Mutations in a minibinder against a BsuPI domain protein

Target, an intracellular proteinase inhibitor BsuPI domain-containing protein from a Phycisphaerae bacterium (possibly a single domain of it): MKYAVCTLAIALAVVTGCERNVAHQRQVLAARAEDIRLTLSLSTTALAAGQDVHVIATAVNNTRRPLEITASTSALVIVRLWRQTPSGWTQVREYPETALQVLHPWTLAPGEQREFEWTLTVEPNWPPNEPLRMTAELNGHPARSAPVALRVTAATK

Starting minibinder, 65 residues: MKEYVAVQVLGTDLYVVLEFDVIRRPDGSVKIKNGPKLVTPEGVHYERAEAERLAAEFQAAADAQ

Backbone model:
């Protein structure tokens, strides 16, 4: 009886420990993502084929400690273009399209703001006349921007 | 303003030098324009000390402008 109760308690503790570990890991990732506020801004969201759009991703360290981030490529920020499908949102493009395979450590001081700016050109494979979304993410950190809605008008012949 | 950094090639002990186009504002904020450019020759990788020396040489040349 004593050993049977101990055996049951050990088995229950193992199952409960696995559930707490998964929940703990999710809470740590969510809290870490909140350490950096990442926002995405476009110069315009009504675009035409061949048009240039000015893109700015802004990262702010919301903590009182320095945050060290190690990117696994030369791209510190990754921008993704999405289209809506029946299963949800499907990635159409990723920027930059290529990057060097390097380890790039960098640091955001407490309260520091850092902007990443570049120009994208609306390419022929951006789906016209349907809702699109653009997102930004940090390479090597769980911070993600809210999506920015945009639309591309088809070229007139 | 240009800034230069030696970075490790993934999976090696060798390095390359990247160039950043950087604006540092009086309020302490930093803007990085157009992402990094590779300034060492493509396919050529350096020992760490040499890559760091090259980055310092690039930096000194840029600062002299």

The target site comprises two strand segments, V102 to H104 and E112 to T119, along with loop residues S72 to S74, L76, L100 and Q101. In the starting design, binder residues 8 and 10 form backbone hydrogen bonds with target L103 and Q101, while the binder's third strand and the adjoining N34 pair with target Q113, E115 and E117. Binder F20, P36 and L38 rest against target L76, S74 and L100, respectively. All structures and binding changes here are computed, and none is measured in the laboratory. Each mutant is compared with the baseline, the best design up to that point, which is initially the starting sequence.

K33G is predicted to be severely damaging. This third-strand position only grazes target E117, as either lysine or glycine, and neighbouring N34 actually gains contacts with target V77 and W118. The contacts do not account for the loss, but glycine may loosen a strand that has to pair with the target.

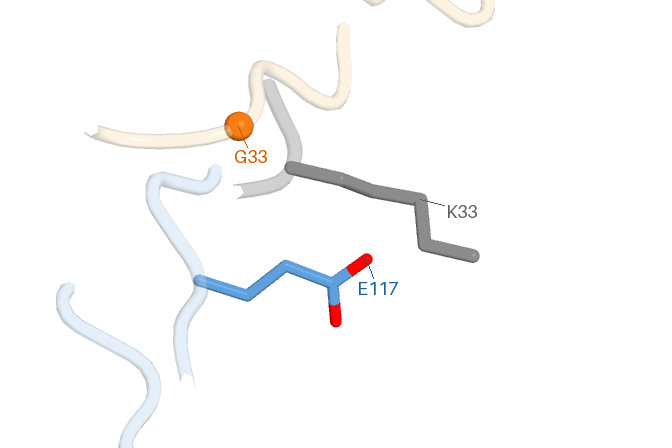
K33G near target E117, with the old side chain in gray, the new one in orange and target residues in blue. Here and below, any dashes link polar atoms that lie close in one sampled model; some don't hold up in repeat predictions, and the text doesn't count them.

L18N+I32V is far less likely to bind, by the model. In the baseline, L18 on the second strand lightly brushes target S74, L100 and H104, while I32 lies against R114 and F116 and pairs through its backbone with E115 and E117. The mutant cannot be placed reliably on the target. Both mutations remove hydrophobic surface, and their effects cannot be separated.

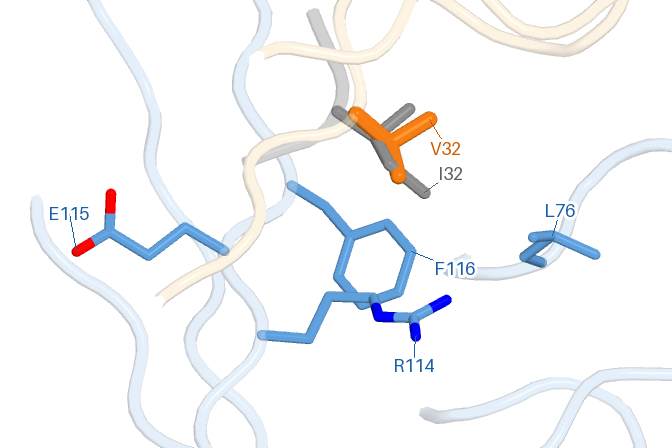
I32V with target L76, R114, E115 and F116.

K31F is predicted to diminish binding sharply. Binder K31, on the third strand, lies across target E115 and E117 and forms a salt bridge with the latter. Phenylalanine touches the same glutamates but cannot offset their charge, which suggests that bulk alone is inadequate here.

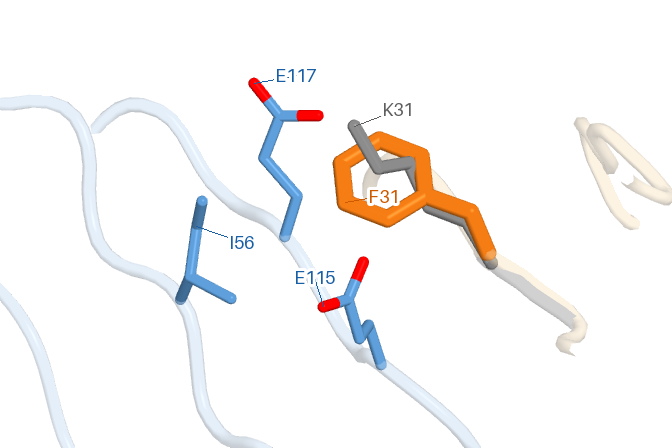
K31F with target I56, E115 and E117.

For L18I+K31A, the model predicts heavy damage. Alanine hardly reaches the target glutamates, isoleucine loses the faint contact with S74, and binder V30 gives up its backbone bond to Q113. Binder R25 picks up a salt bridge with E117, apparently without compensating. Either mutation could be responsible.

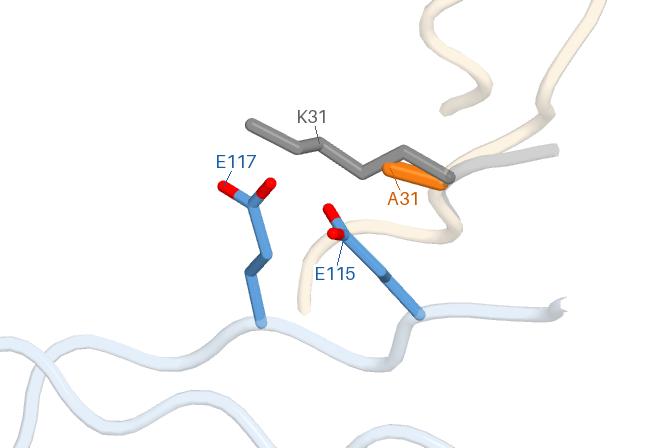
K31A with target E115 and E117.

V9A+L18D makes binding much less likely in the model. Binder V9, on the first strand, has only marginal contact with target Q101 and V102, as L18 does with its own neighbours, yet the mutant yields no dependable complex. Shrinking one hydrophobic residue and charging another may disturb the binder's sheet.

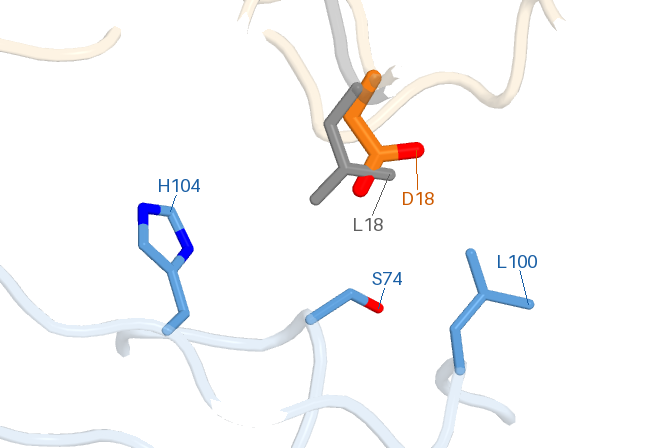
L18D with target S74, L100 and H104, the mutant being superimposed on the earlier design's pose.

P36K is predicted to be highly damaging. The binder's loop proline sits against target S74, whereas lysine extends to L76 and H104, and binder F20 loses its contact with H104. The long, charged side chain may intrude on space that F20 uses, and the loop also loses the rigidity of proline.

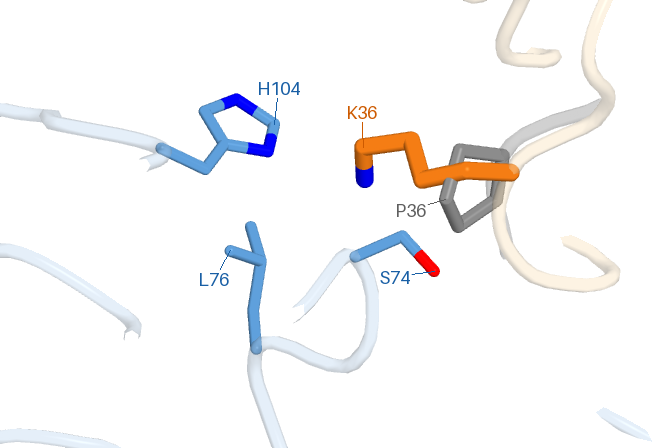
P36K with target S74, L76 and H104.

I32Y is predicted to be tolerated. Tyrosine preserves the contacts with target R114 and F116 and the backbone bonds to E115 and E117, and adds a hydrogen bond to R114. There is evidently room for a ring, but the extra bond brings no clear gain and I32 stays.

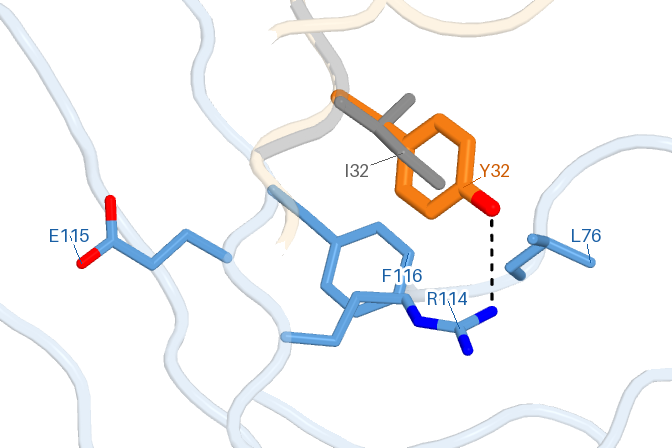
I32Y with target L76, R114, E115 and F116.

L38Q leaves predicted binding essentially unchanged. At this loop position, glutamine rests against target L100 as leucine does, so the contact does not seem to require a wholly nonpolar side chain. The baseline remains the starting design.

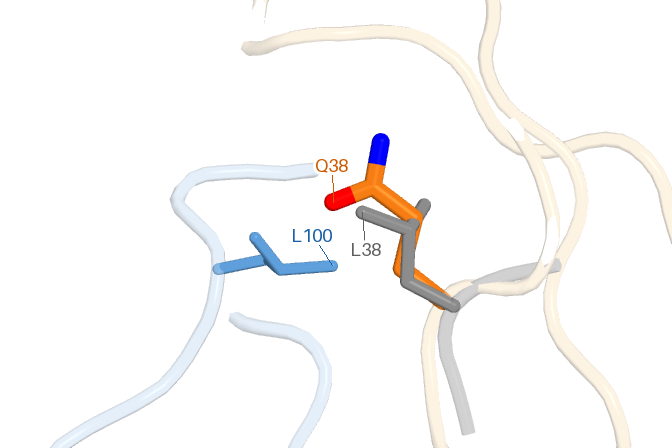
L38Q with target L100.

F20W is predicted to boost binding. Like phenylalanine, tryptophan projects from the second strand onto target L76 and H104, and elsewhere binder S29 comes into contact with Q113. The larger ring probably covers the leucine and histidine more fully. F20W becomes the baseline.

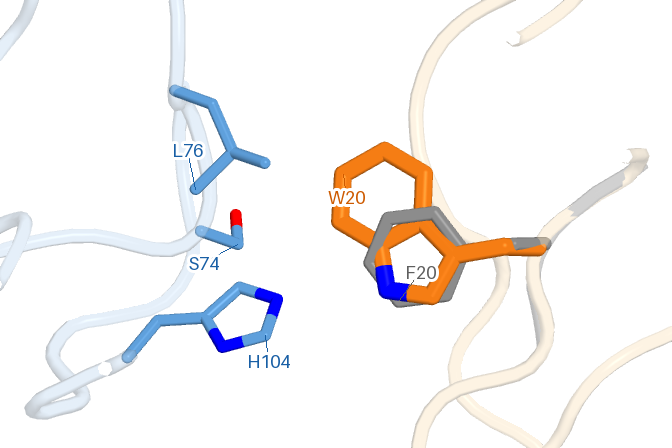
F20W with target S74, L76 and H104.

K31R is less likely to bind, by the model. Arginine forms salt bridges with both target E115 and E117, where lysine bridges only to E117, but the contact between binder S29 and Q113 disappears. Together with K31F, this suggests that positive charge helps, while the bulkier arginine seats the strand less well than lysine.

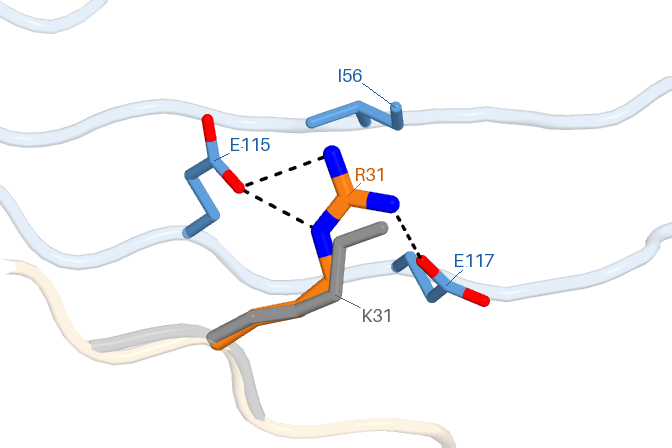
K31R with target I56, E115 and E117.

R25D brings a steep fall in predicted binding. Binder R25, on the second strand, forms a salt bridge with target E115, whereas aspartate has no lasting contact with the target. The bridge from K31 to E117 and the S29 contact with Q113 are also lost. Reversing the charge near these glutamates likely replaces attraction with repulsion.

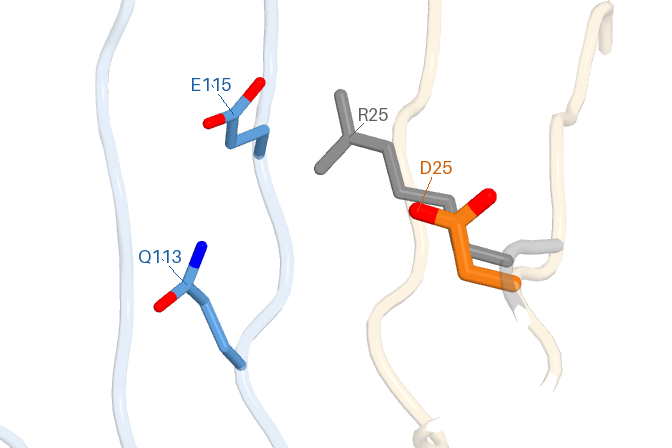
R25D with target Q113 and E115.

L10K is predicted to be advantageous. Lysine retains this loop position's backbone bond to target Q101 and its contacts with Q101 and L103. It also touches V102 and adds hydrogen bonds to Q101 and the backbone of S72. Its hydrocarbon stem appears to stand in for leucine while its amine reaches polar partners. The baseline now carries F20W+L10K.

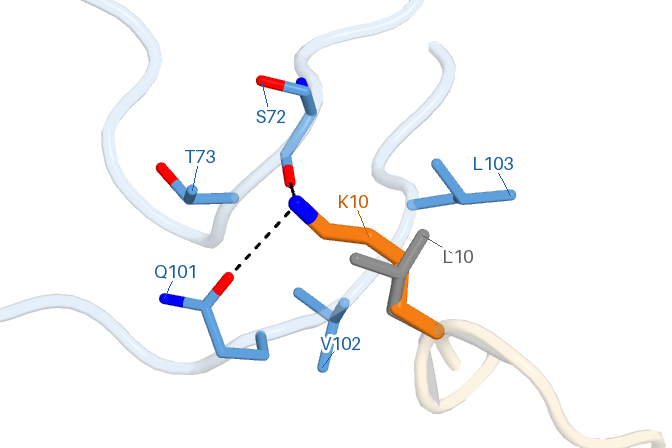
L10K with target S72, T73, Q101, V102 and L103.

With L38V, predicted binding drops markedly. Valine still touches target L100, so the contacts offer no explanation. Since glutamine is tolerated here, the position may need a longer side chain, or one that does not branch next to the backbone.

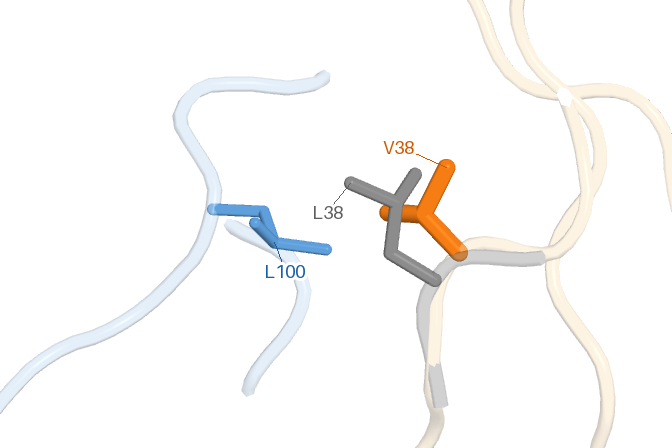
L38V with target L100.

L18I, on its own, is predicted to be strongly damaging. Isoleucine still skims target L100 and H104 and loses only a slight contact with S74. So small a change hardly explains the result, and the shape of leucine may instead matter for supporting nearby binder residues. The earlier L18I+K31A loss therefore cannot be assigned to K31A.

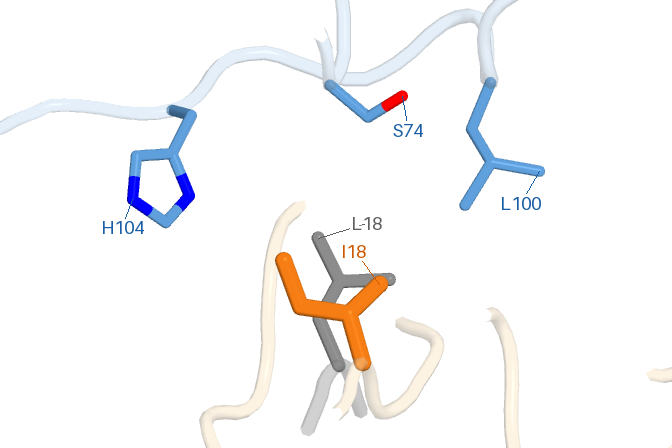
L18I with target S74, L100 and H104.

I23T+E47P is more likely to bind, by the model. Neither position 23 on the second strand nor position 47 in a loop holds a contact with the target, before or after. Binder K33 settles against target E117, while P36 eases away from S74. The benefit is presumably indirect, perhaps through the binder's conformation, and cannot be credited to either mutation alone. Both join the baseline.

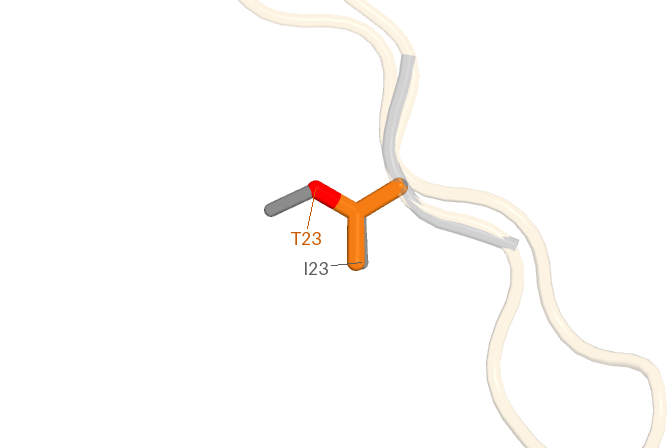
I23T, with no target residue near enough to be drawn.

The model rates N34R+P36R as very damaging. R36 makes extensive contact with target S74, L76 and H104, including hydrogen bonds to H104 and the S74 backbone. However, binder W20 loses the hydrogen bond it makes to H104 in this baseline, and position 34 loses its backbone bond to E117. As with P36K, a long residue at 36 may compete with the ring at 20, although N34R could also contribute.

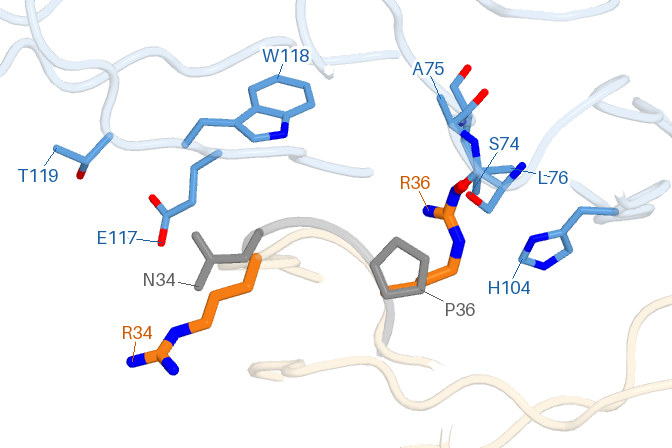
P36R and N34R with target S74, A75, L76, H104, E117, W118 and T119.

G28H+I32E is predicted to diminish binding greatly. On the third strand, histidine loses the glancing contact of G28 with target E112. Glutamate at 32 gives up the contacts with R114 and F116 and the backbone pairing with E115 and E117, and sits near the like charge of E117. Binder K10 also leaves V102. Repulsion and lost hydrophobic contact are plausible causes, though G28H is not tested separately.

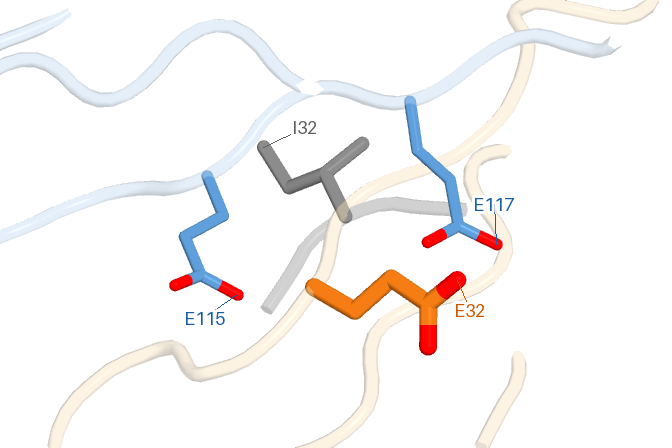
I32E with target E115 and E117, the earlier binder being superimposed on the new pose.

Q8L+K10R is tolerated, with little change in predicted binding. Leucine on the first strand keeps the backbone bond to target L103 and adds side-chain contact with it. Arginine reproduces the hydrogen bonds of K10 to S72 and Q101, though it nestles less closely against S72. The similar outcome fits these largely conserved interactions, and neither mutation is kept.

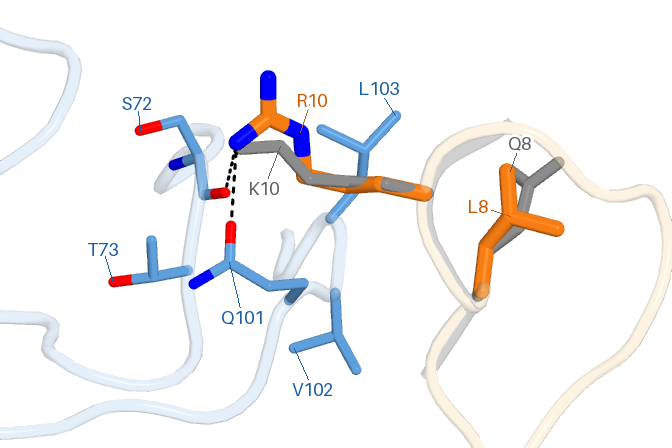
K10R and Q8L with target S72, T73, Q101, V102 and L103.

K10N+L18Q is much less likely to bind, according to the model. Asparagine hydrogen bonds to the backbones of target S72 and L103 but keeps only the backbone bond to Q101. Glutamine at 18 leans on L100, while binder V7 loses its contact with H104 and W20 its hydrogen bond there. The loss matches the other mutants that replace L18, but the shorter residue at 10 may share the blame.

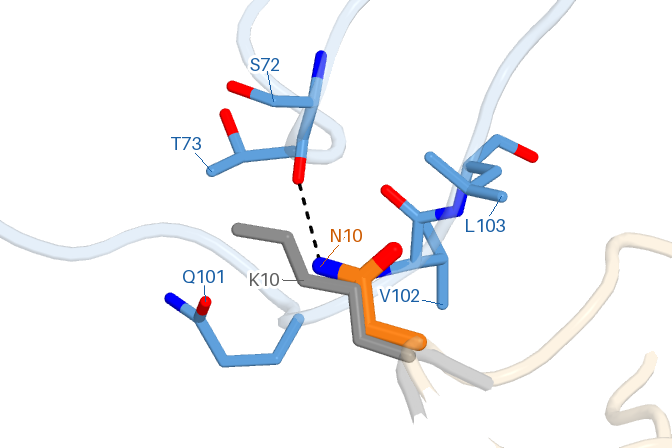
K10N with target S72, T73, Q101, V102 and L103.

The best design carries L10K+F20W+I23T+E47P. It is predicted to bind far better than the starting design, and its interface is modelled with confidence.

Final sequence: MKEYVAVQVKGTDLYVVLEWDVTRRPDGSVKIKNGPKLVTPEGVHYPRAEAERLAAEFQAAADAQ

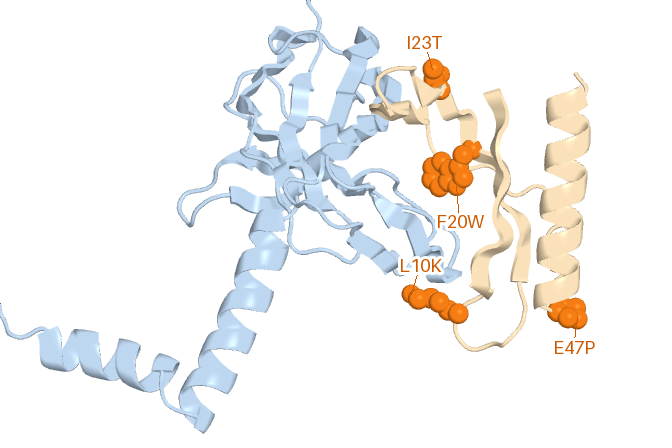
The final complex, with the target in pale blue, the binder in pale orange and side chains that differ from the start as orange spheres.

For this target, the predictions favor a binder that maintains backbone pairing along both edges of the site, through positions 8 and 10 to target L103 and Q101, and through 30, 32 and 34 to Q113, E115 and E117. Position 20 does best with a large aromatic residue over L76 and H104. Position 10 suits a long, basic side chain that reaches S72 and Q101. Arginine at 25 and lysine at 31 complement the target glutamates, and isoleucine or tyrosine at 32 covers R114 and F116. Leucine or glutamine serves at 38, against L100.

The predictions also favor keeping L18 despite its scant target contact, since every mutant that replaces it fares poorly. They argue against acidic residues near E115 and E117, phenylalanine or arginine at 31, glycine at 33, long basic residues at 36 and valine at 38. Added salt bridges and hydrogen bonds do not reliably improve predicted binding, particularly when existing contacts are lost in exchange.